# Designing a nanobody against the Doc toxin

The target, Death on curing protein (Doc toxin) from Sphingomonadaceae, possibly a single domain of it: MRIVQWTDPAKADLARIDEDLAAADTDYADRVGAAAIASGRFLADWLGAGPPIDADPTVHKWPVKATPYLLLYRVIDDTPHILRVRHAHEDWASDF

The starting nanobody: EVQLVESGGGLVQAGGSLRLSCVASGIDLSLHEIAWYRQPPGNERDWVATIKGDRTPYADSVKGRFTVSRDNAKNTLYLQMNSLEPEDTATYYCWDFKNRIWGQGTLVTVSS

The two are predicted to dock like this:
């Protein structure tokens, strides 16, 4: 059984996204959070599904299903480490 | 030493079908996580499907239309693409996660 490791920055990203979305639509905020968790679990089974990013080829990106968000992750010891959760239209690549 | 070579791309009418091949050398495809990706002109690479063992998840945009299969004797992965749409126009690549190797790609153009 594979584990998903959520880094502290990734957890903070999720919390901020949840607060921002819940101010307008708590059901949508809940669906985004659930989709992010489910996306991480998918990656635990399919480590290479996300393509590497240009800025750092050890980092991969993966869309959070049915949302405008991406997971940025690295694979360490066959475990996905979720580094960030970012909006696809932000300048997320500059953080790497 | 490890090499992936895609082929089978071409021009096809919307609603048509096409089968792509990814031939591997230097690895045993049955033991690797291999993915099909596509890169539409001027856009980023998008995940299409992955095969690992006998499991094959698909992107929602191709589910029901595309099928991955593997011929272990020929060390070849196939992507059968049916009900093609202009939005499927892209260069298609296979990707070996373990060795971080792309193929050179094969262009699929779907015309309306």
């Amino acid at each position: 059984m594979r584990i998903v490791q959520w880094t502290d920055p990734a957890k903070a990203d999720l919390a901020r996204i949840d607060e921002d979305l819940a101010a307008a639509d708590t059901d949508y905020a809940d669906r985004v959070g659930a989709a992010a968790i489910a996306s991480g679990r998918f990656l635990a089974d399919w480590l290479g599904a996300g393509p590497p990013i240009d800025a750092d080829p050890t980092v991969h990106k993966w869309p959070v299903k049915a949302t405008p968000y991406l997971l940025l992750y690295r694979v360490i010891d066959d475990t996905p480490h979720i580094l960030r959760v970012r909006h696809a239209h932000e300048d997320w690549a500059s953080d790497f | 030493e490890v090499q992936l070579v895609e082929s089978g791309g071409g021009l096809v009418q919307a609603g048509g079908s096409l089968r792509l091949s990814c031939v591997a050398s230097g690895i045993d495809l049955s033991l690797h996580e291999i993915a099909w990706y596509r890169q539409p002109p001027g856009n980023e690479r998008d995940w299409v499907a992955t095969i690992k063992g006998d499991r094959t998840p698909y992107a929602d945009s191709v589910k029901g239309r595309f099928t991955v299969s593997r011929d272990n004797a020929k060390n070849t992965l196939y992507l059968q693409m049916n009900s093609l749409e202009p939005e499927d126009t892209a260069t298609y690549y296979c990707w070996d996660f373990k060795n971080r190797i792309w193929g050179q790609g094969t262009l699929v153009t779907v015309s309306s």

The site centres on the target loop from Trp46 to Pro52, flanked by helical Phe42 and Asp45 and by strand residues including His60 and Val75. The nanobody meets it with its framework and all three complementarity-determining regions (CDRs). Numbering is sequential along each chain, with no antibody scheme.

All structures and outcomes here are computed, so real binding may differ. Each variant is made from, and compared with, the best design so far, called the reference.

## Arginine 55 to phenylalanine, phenylalanine 97 to leucine

In the binder, Arg55 of CDR2 rests against target Trp46, while Phe97 of CDR3 touches target Leu47, Gly48 and Val75. Substituting both is expected to reduce affinity. The variant cannot be placed reliably, and this comparison cannot separate the two effects.

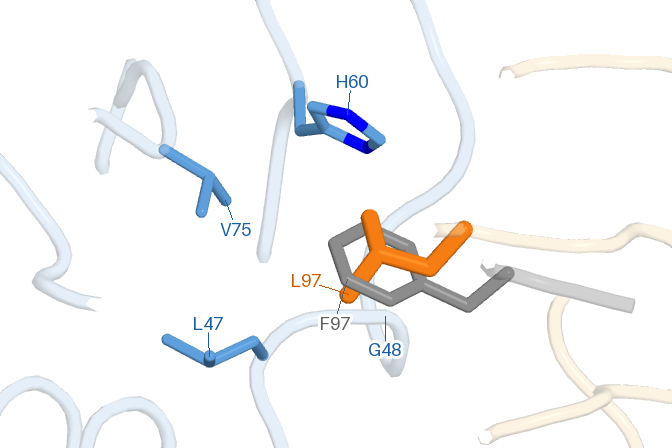
Phenylalanine 97 to leucine, with the old side chain gray, the new one orange, and target Leu47, Gly48, His60 and Val75 blue. In every panel, a dashed line is a polar contact in that particular model; only those that persist from model to model count as bonds in the text.

## Phenylalanine 97 to leucine

Now only Phe97, against target Leu47, Gly48 and Val75, changes. This variant also comes out behind in the prediction, with no dependable binding geometry. Leucine alone therefore weakens the starting model, perhaps by offering less surface than the ring.

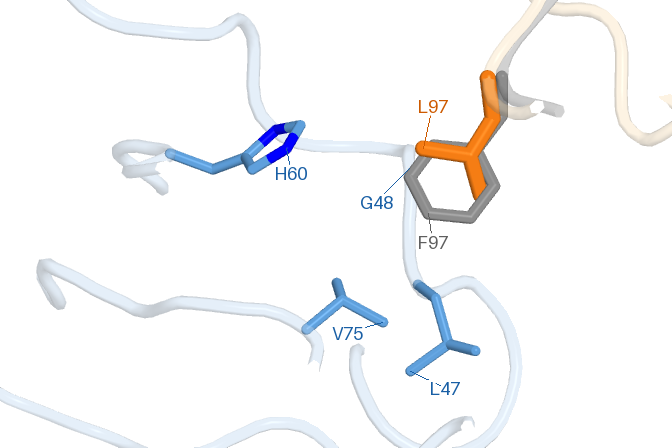
Phenylalanine 97 to leucine, beside target Leu47, Gly48 and Val75.

## Threonine 50 to tryptophan

Thr50 of CDR2 lies against target Trp46. Tryptophan here is predicted to destabilize the complex. Its contacts are uncertain, but the bulky indole may crowd the target loop.

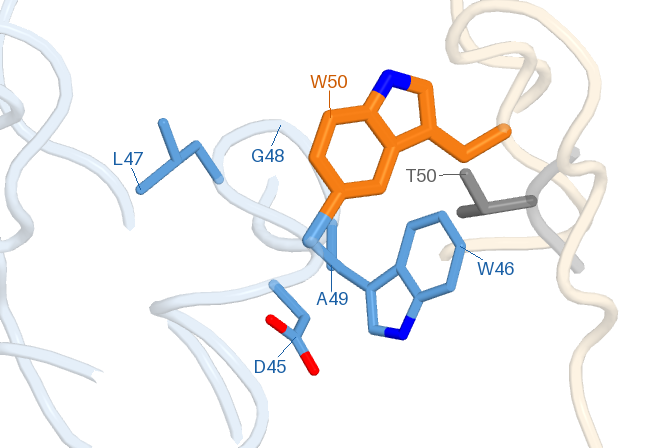
Threonine 50 to tryptophan, with target Asp45 through Ala49.

## Lysine 52 to methionine

Lys52 of CDR2 touches target Trp46 and sits near another positive charge, target Arg2. The predicted effect of methionine is negative. No trustworthy arrangement emerges, suggesting that lysine contributes more than any repulsion costs.

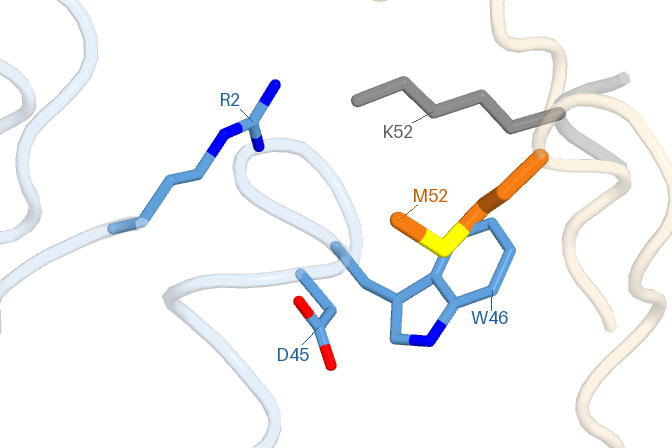
Lysine 52 to methionine, overlaid on the reference pose near target Arg2, Asp45 and Trp46.

## Threonine 50 to serine

Serine keeps the hydroxyl of binder Thr50, which contacts target Trp46, but lacks its methyl group. The substitution is expected to enhance affinity greatly, and this variant becomes the reference. Ser50 still touches Trp46, and binder Lys52 gains a hydrogen bond to the backbone of target Asp45. Less bulk probably lets CDR2 settle against the target, consistent with the tryptophan result.

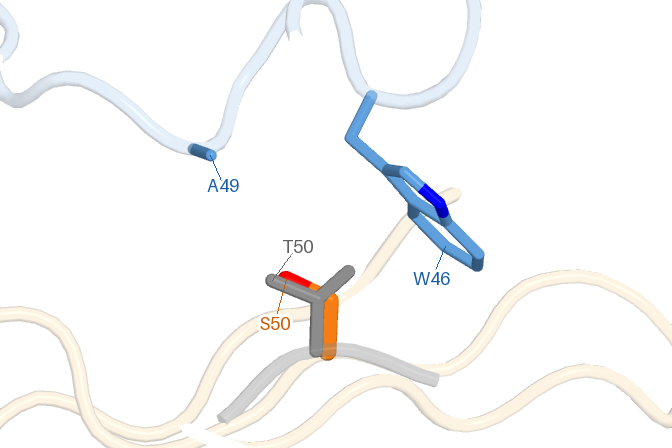
Threonine 50 to serine, beside target Trp46 and Ala49.

## Phenylalanine 97 to leucine, with Ser50 present

In this reference, Phe97 touches target Leu47, Gly48, His60 and Val75. Leucine leaves the prediction essentially unchanged and is not kept. It reaches only Leu47 and Gly48, but binder Tyr37 now leans on target Gly50, and binder Trp102 on target Pro52, which may compensate.

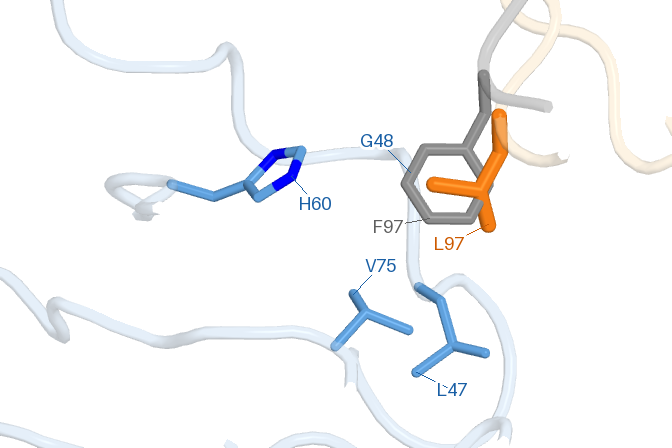
Phenylalanine 97 to leucine, among target Leu47, Gly48, His60 and Val75.

## Arginine 100 to threonine

Arg100 of CDR3 forms hydrogen bonds with target His60 and the backbone of target Pro57. The threonine variant is inferior by the score. Thr100 makes no lasting target contact, probably because it is too short to span the gap.

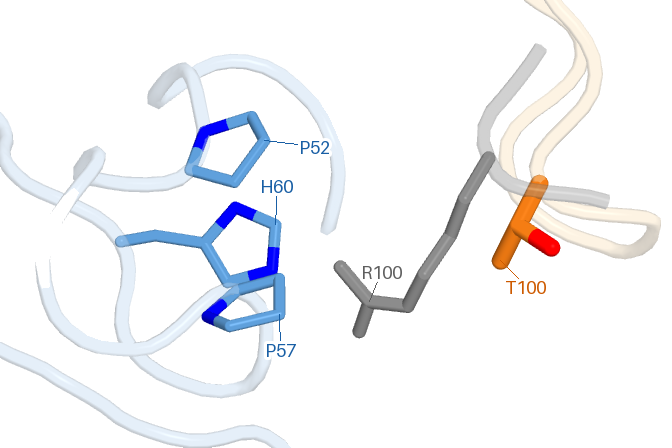
Arginine 100 to threonine, near target Pro52, Pro57 and His60.

## Glutamate 33 to phenylalanine

Glu33 of CDR1 touches target Trp46 and hydrogen-bonds to the backbone of target Gly48. Phenylalanine is predicted to destabilize the complex severely, leaving its geometry unresolved. The ring cannot replace the carboxylate's hydrogen bond and may also be too large.

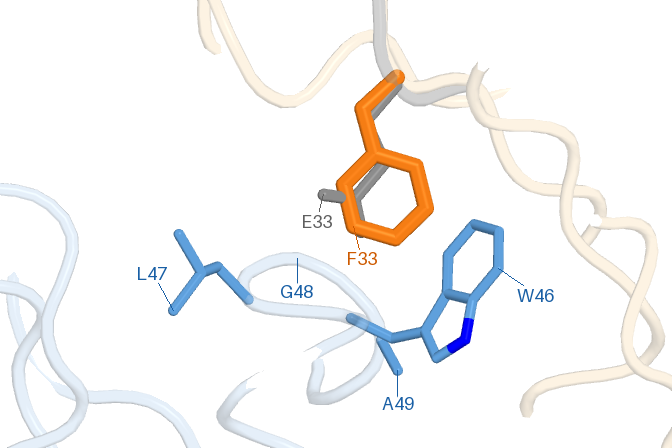
Glutamate 33 to phenylalanine, overlaid on the reference pose by target Trp46 through Ala49.

## Phenylalanine 97 to tyrosine, arginine 100 to lysine

Phe97 covers the target patch around Leu47 and Val75, while Arg100 bonds to target Pro57 and His60. This conservative pair comes out behind in the prediction. Tyr97 keeps the patch except for His60, and Lys100 finds no stable partner. Losing arginine's hydrogen bonds is a plausible cause, although tyrosine may contribute.

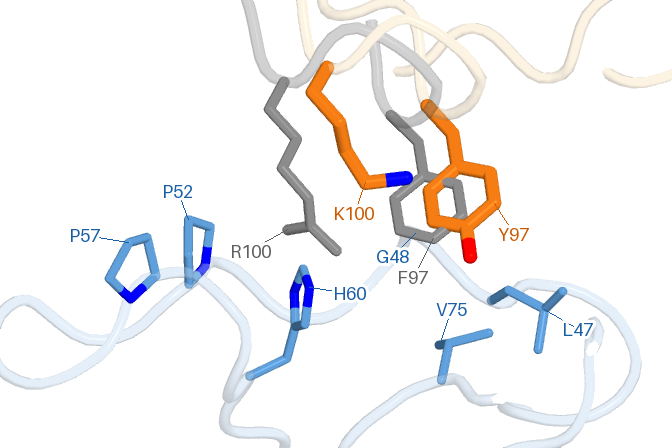
Phenylalanine 97 to tyrosine and arginine 100 to lysine, with target Leu47, Pro57, His60 and Val75.

## Lysine 52 to histidine, arginine 55 to valine

Both CDR2 residues touch target Trp46 and engage target Asp45, Lys52 by a hydrogen bond to its backbone and Arg55 by a salt bridge. The predicted effect of replacing them is negative. His52 and Val55 retain only the Trp46 contacts, so releasing Asp45 altogether may be the cost.

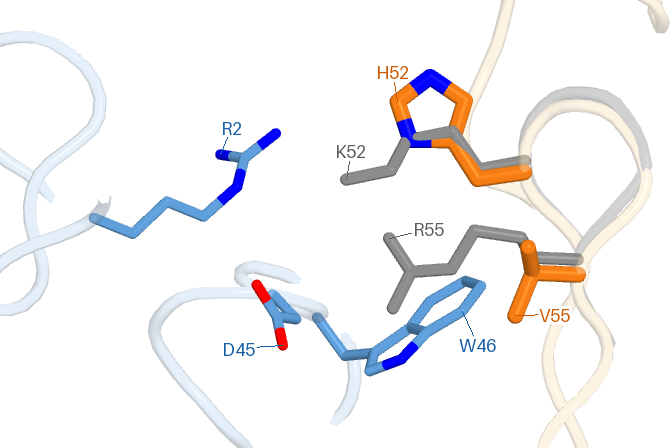
Lysine 52 to histidine and arginine 55 to valine, near target Arg2, Asp45 and Trp46.

## Proline 57 to tyrosine, tryptophan 95 to arginine

Binder Pro57, in CDR2, sits against target Phe42 and Trp46, and Trp95 of CDR3 against target Pro52. Together the substitutions are expected to reduce affinity. The new side chains keep those partners and the framework adds contacts, but binder Arg100 loses its hydrogen bonds. That indirect loss may explain the result, though either substitution could cause it.

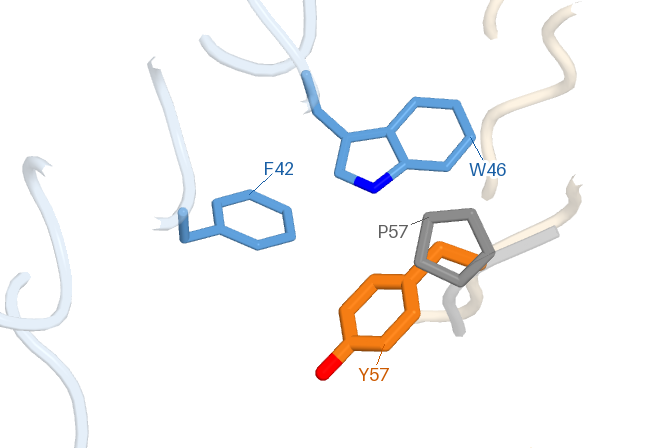
Proline 57 to tyrosine, beside target Phe42 and Trp46.

## Proline 57 to asparagine

Here binder Pro57, touching target Phe42 and Trp46, changes alone. The variant is about level in the prediction and is not carried forward. Asn57 touches only Trp46, suggesting that this position's contact with Phe42 is dispensable.

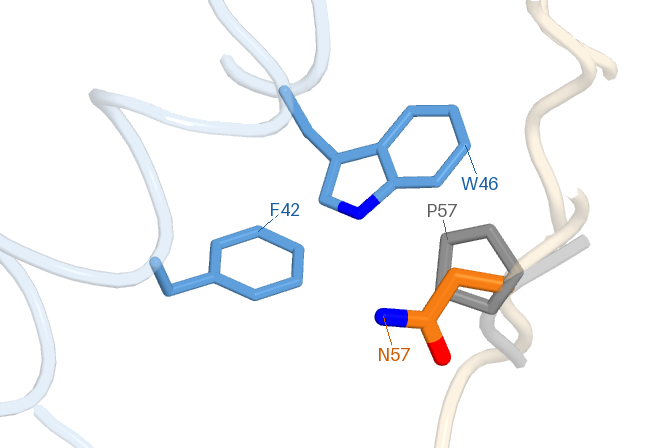
Proline 57 to asparagine, beside target Phe42 and Trp46.

## Glutamate 33 to tyrosine, arginine 55 to methionine

Binder Glu33 bonds to the backbone of target Gly48, Arg55 pairs with target Asp45, and both touch target Trp46. The variant is far inferior by the score and has no credible docking arrangement. This resembles phenylalanine at position 33, making the aromatic ring the likelier cause, although methionine's share is unknown.

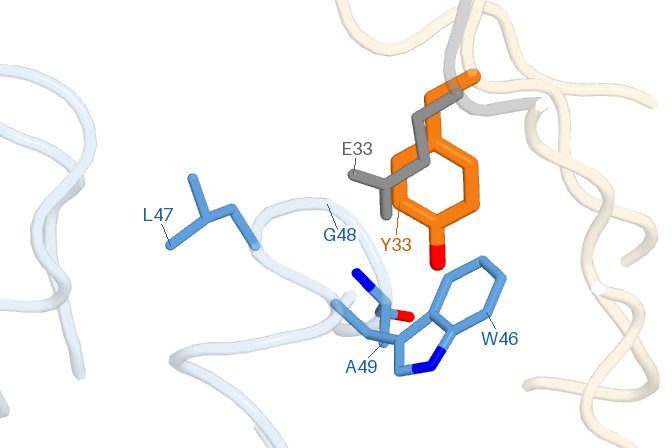
Glutamate 33 to tyrosine, with target Trp46 through Ala49.

## Phenylalanine 97 to arginine

Phe97 faces a largely nonpolar target surface formed by Leu47, Gly48, His60 and Val75. Arginine is expected to reduce affinity sharply. No reliable contacts can be read, but a long, positively charged side chain may fit poorly here.

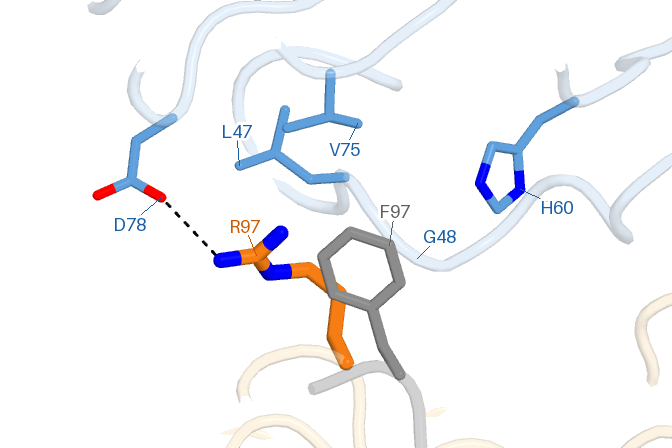
Phenylalanine 97 to arginine, near target Leu47, His60, Val75 and Asp78.

## Arginine 55 to leucine

Binder Arg55 forms a salt bridge with target Asp45 and lies along target Trp46. The predicted effect of leucine is neutral, so the reference stands. Leu55 preserves only the Trp46 contact, which suggests the salt bridge adds little.

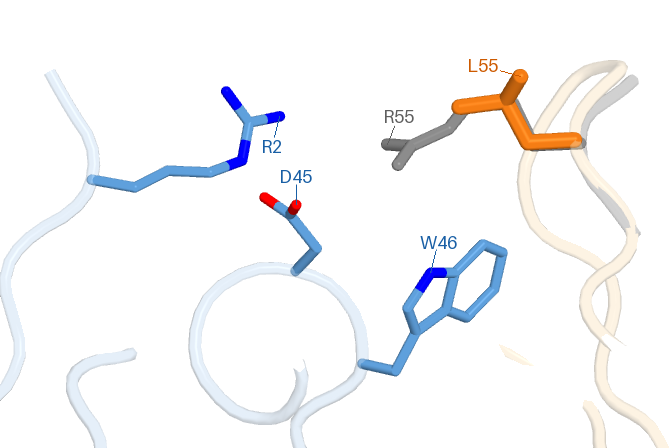
Arginine 55 to leucine, near target Arg2, Asp45 and Trp46.

## Phenylalanine 97 to glutamate

An acidic side chain replaces the ring touching target Leu47, Gly48, His60 and Val75. This is predicted to stabilize the complex, and Glu97 joins Ser50 in the reference. Glu97 touches only Leu47 and Gly48, while binder Trp102 meets target Pro52. Leucine makes similar contacts without a gain, so these do not explain the improvement.

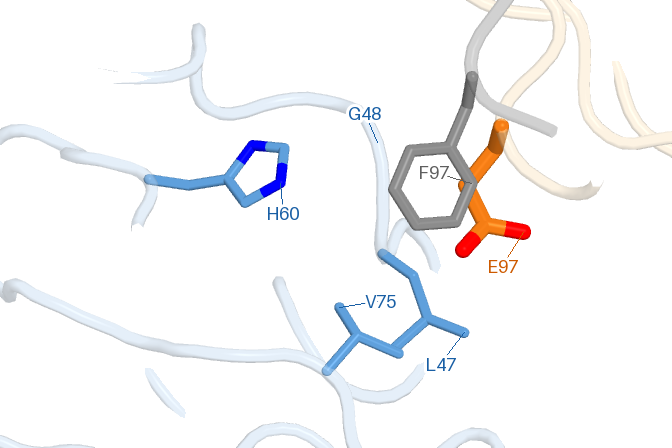
Phenylalanine 97 to glutamate, among target Leu47, Gly48, His60 and Val75.

## Glutamate 97 to aspartate, arginine 100 to asparagine

Glu97 rests on target Leu47 and Gly48, and Arg100 bonds to target Pro57 and His60. With both shortened, the variant falls far behind in the prediction, and its placement becomes uncertain. Lost reach is a reasonable inference, but the individual effects are not separated.

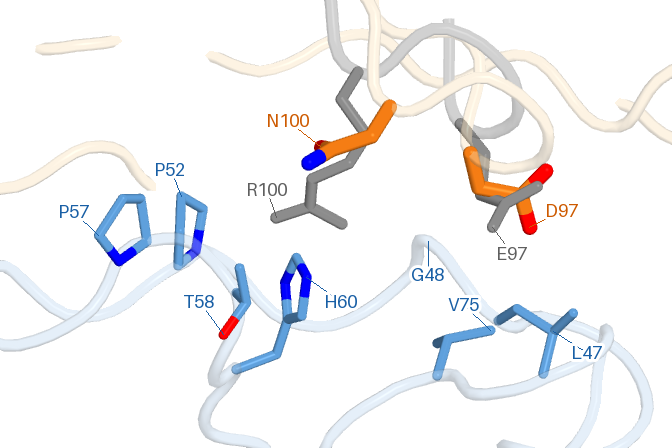
Glutamate 97 to aspartate and arginine 100 to asparagine, with target Leu47, Gly48, Pro57 and His60.

## Glutamate 97 to leucine, asparagine 99 to serine

Glu97 contacts target Leu47 and Gly48, whereas Asn99, also in CDR3, has no consistent target partner. The pair comes out ahead in the prediction and is kept. Leu97 touches only Leu47, and Ser99 remains unengaged. Binder Tyr37 and Trp95 gain contacts with target Pro52, and binder Arg45 with target Pro51, while Tyr37 loses its hydrogen bond to the backbone of target Ala49.

Only Ser99 distinguishes this design from the earlier variant with Ser50 and Leu97. It therefore appears to help indirectly, perhaps through the shape of CDR3.

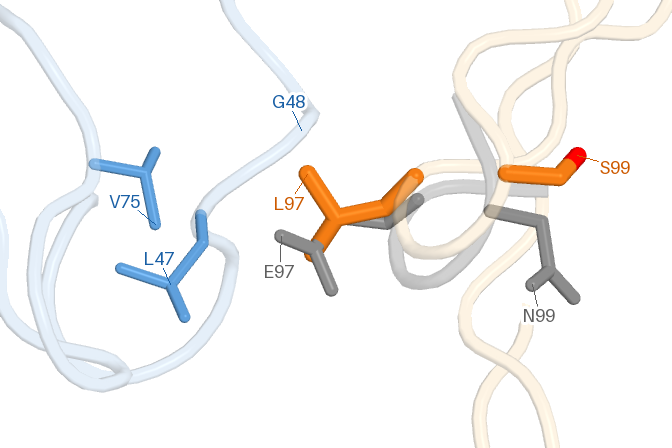
Glutamate 97 to leucine and asparagine 99 to serine, near target Leu47, Gly48 and Val75.

## The final design

The best design carries Ser50, Leu97 and Ser99. It is far superior to the start by the score, and its interface is modelled with confidence.

Its sequence: EVQLVESGGGLVQAGGSLRLSCVASGIDLSLHEIAWYRQPPGNERDWVASIKGDRTPYADSVKGRFTVSRDNAKNTLYLQMNSLEPEDTATYYCWDLKSRIWGQGTLVTVSS

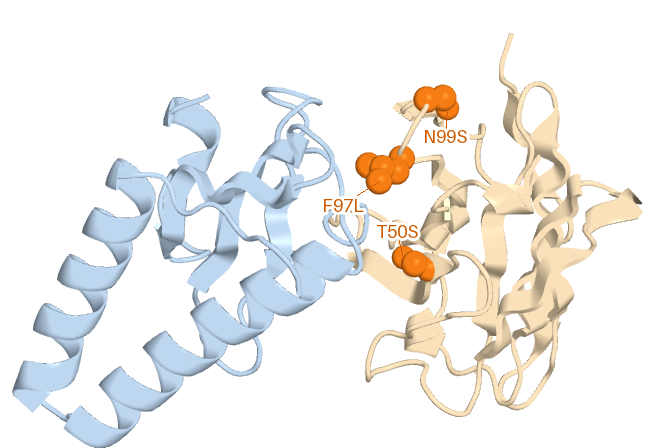
The final complex, with the target pale blue, the binder pale orange and the substituted side chains as orange spheres.

## What this target wants from a binder

The predictions favor surrounding target Trp46 with binder positions 33, 50, 52, 55 and 57. They prefer a small serine at 50, with Glu33 and Lys52 hydrogen-bonding to the target backbone. Position 55 tolerates leucine, and 57 asparagine. In CDR3, they favor the long reach of Arg100 toward target Pro57 and His60. Position 97 depends on context, faring best as leucine alongside Ser50 and Ser99.

Binder Tyr37, Trp95 and Trp102 supply aromatic surfaces for target Pro52, as binder Trp47 does for target Phe42 and Trp62. Binder Glu44, Arg45 and Asp60 form salt bridges with target Lys61, Asp54 and Lys65, respectively. None of these positions is varied alone, so their roles rest on modelled contacts.

The predictions argue against aromatic rings at 33, bulk at 50, methionine at 52, arginine at 97 and shorter replacements for Arg100.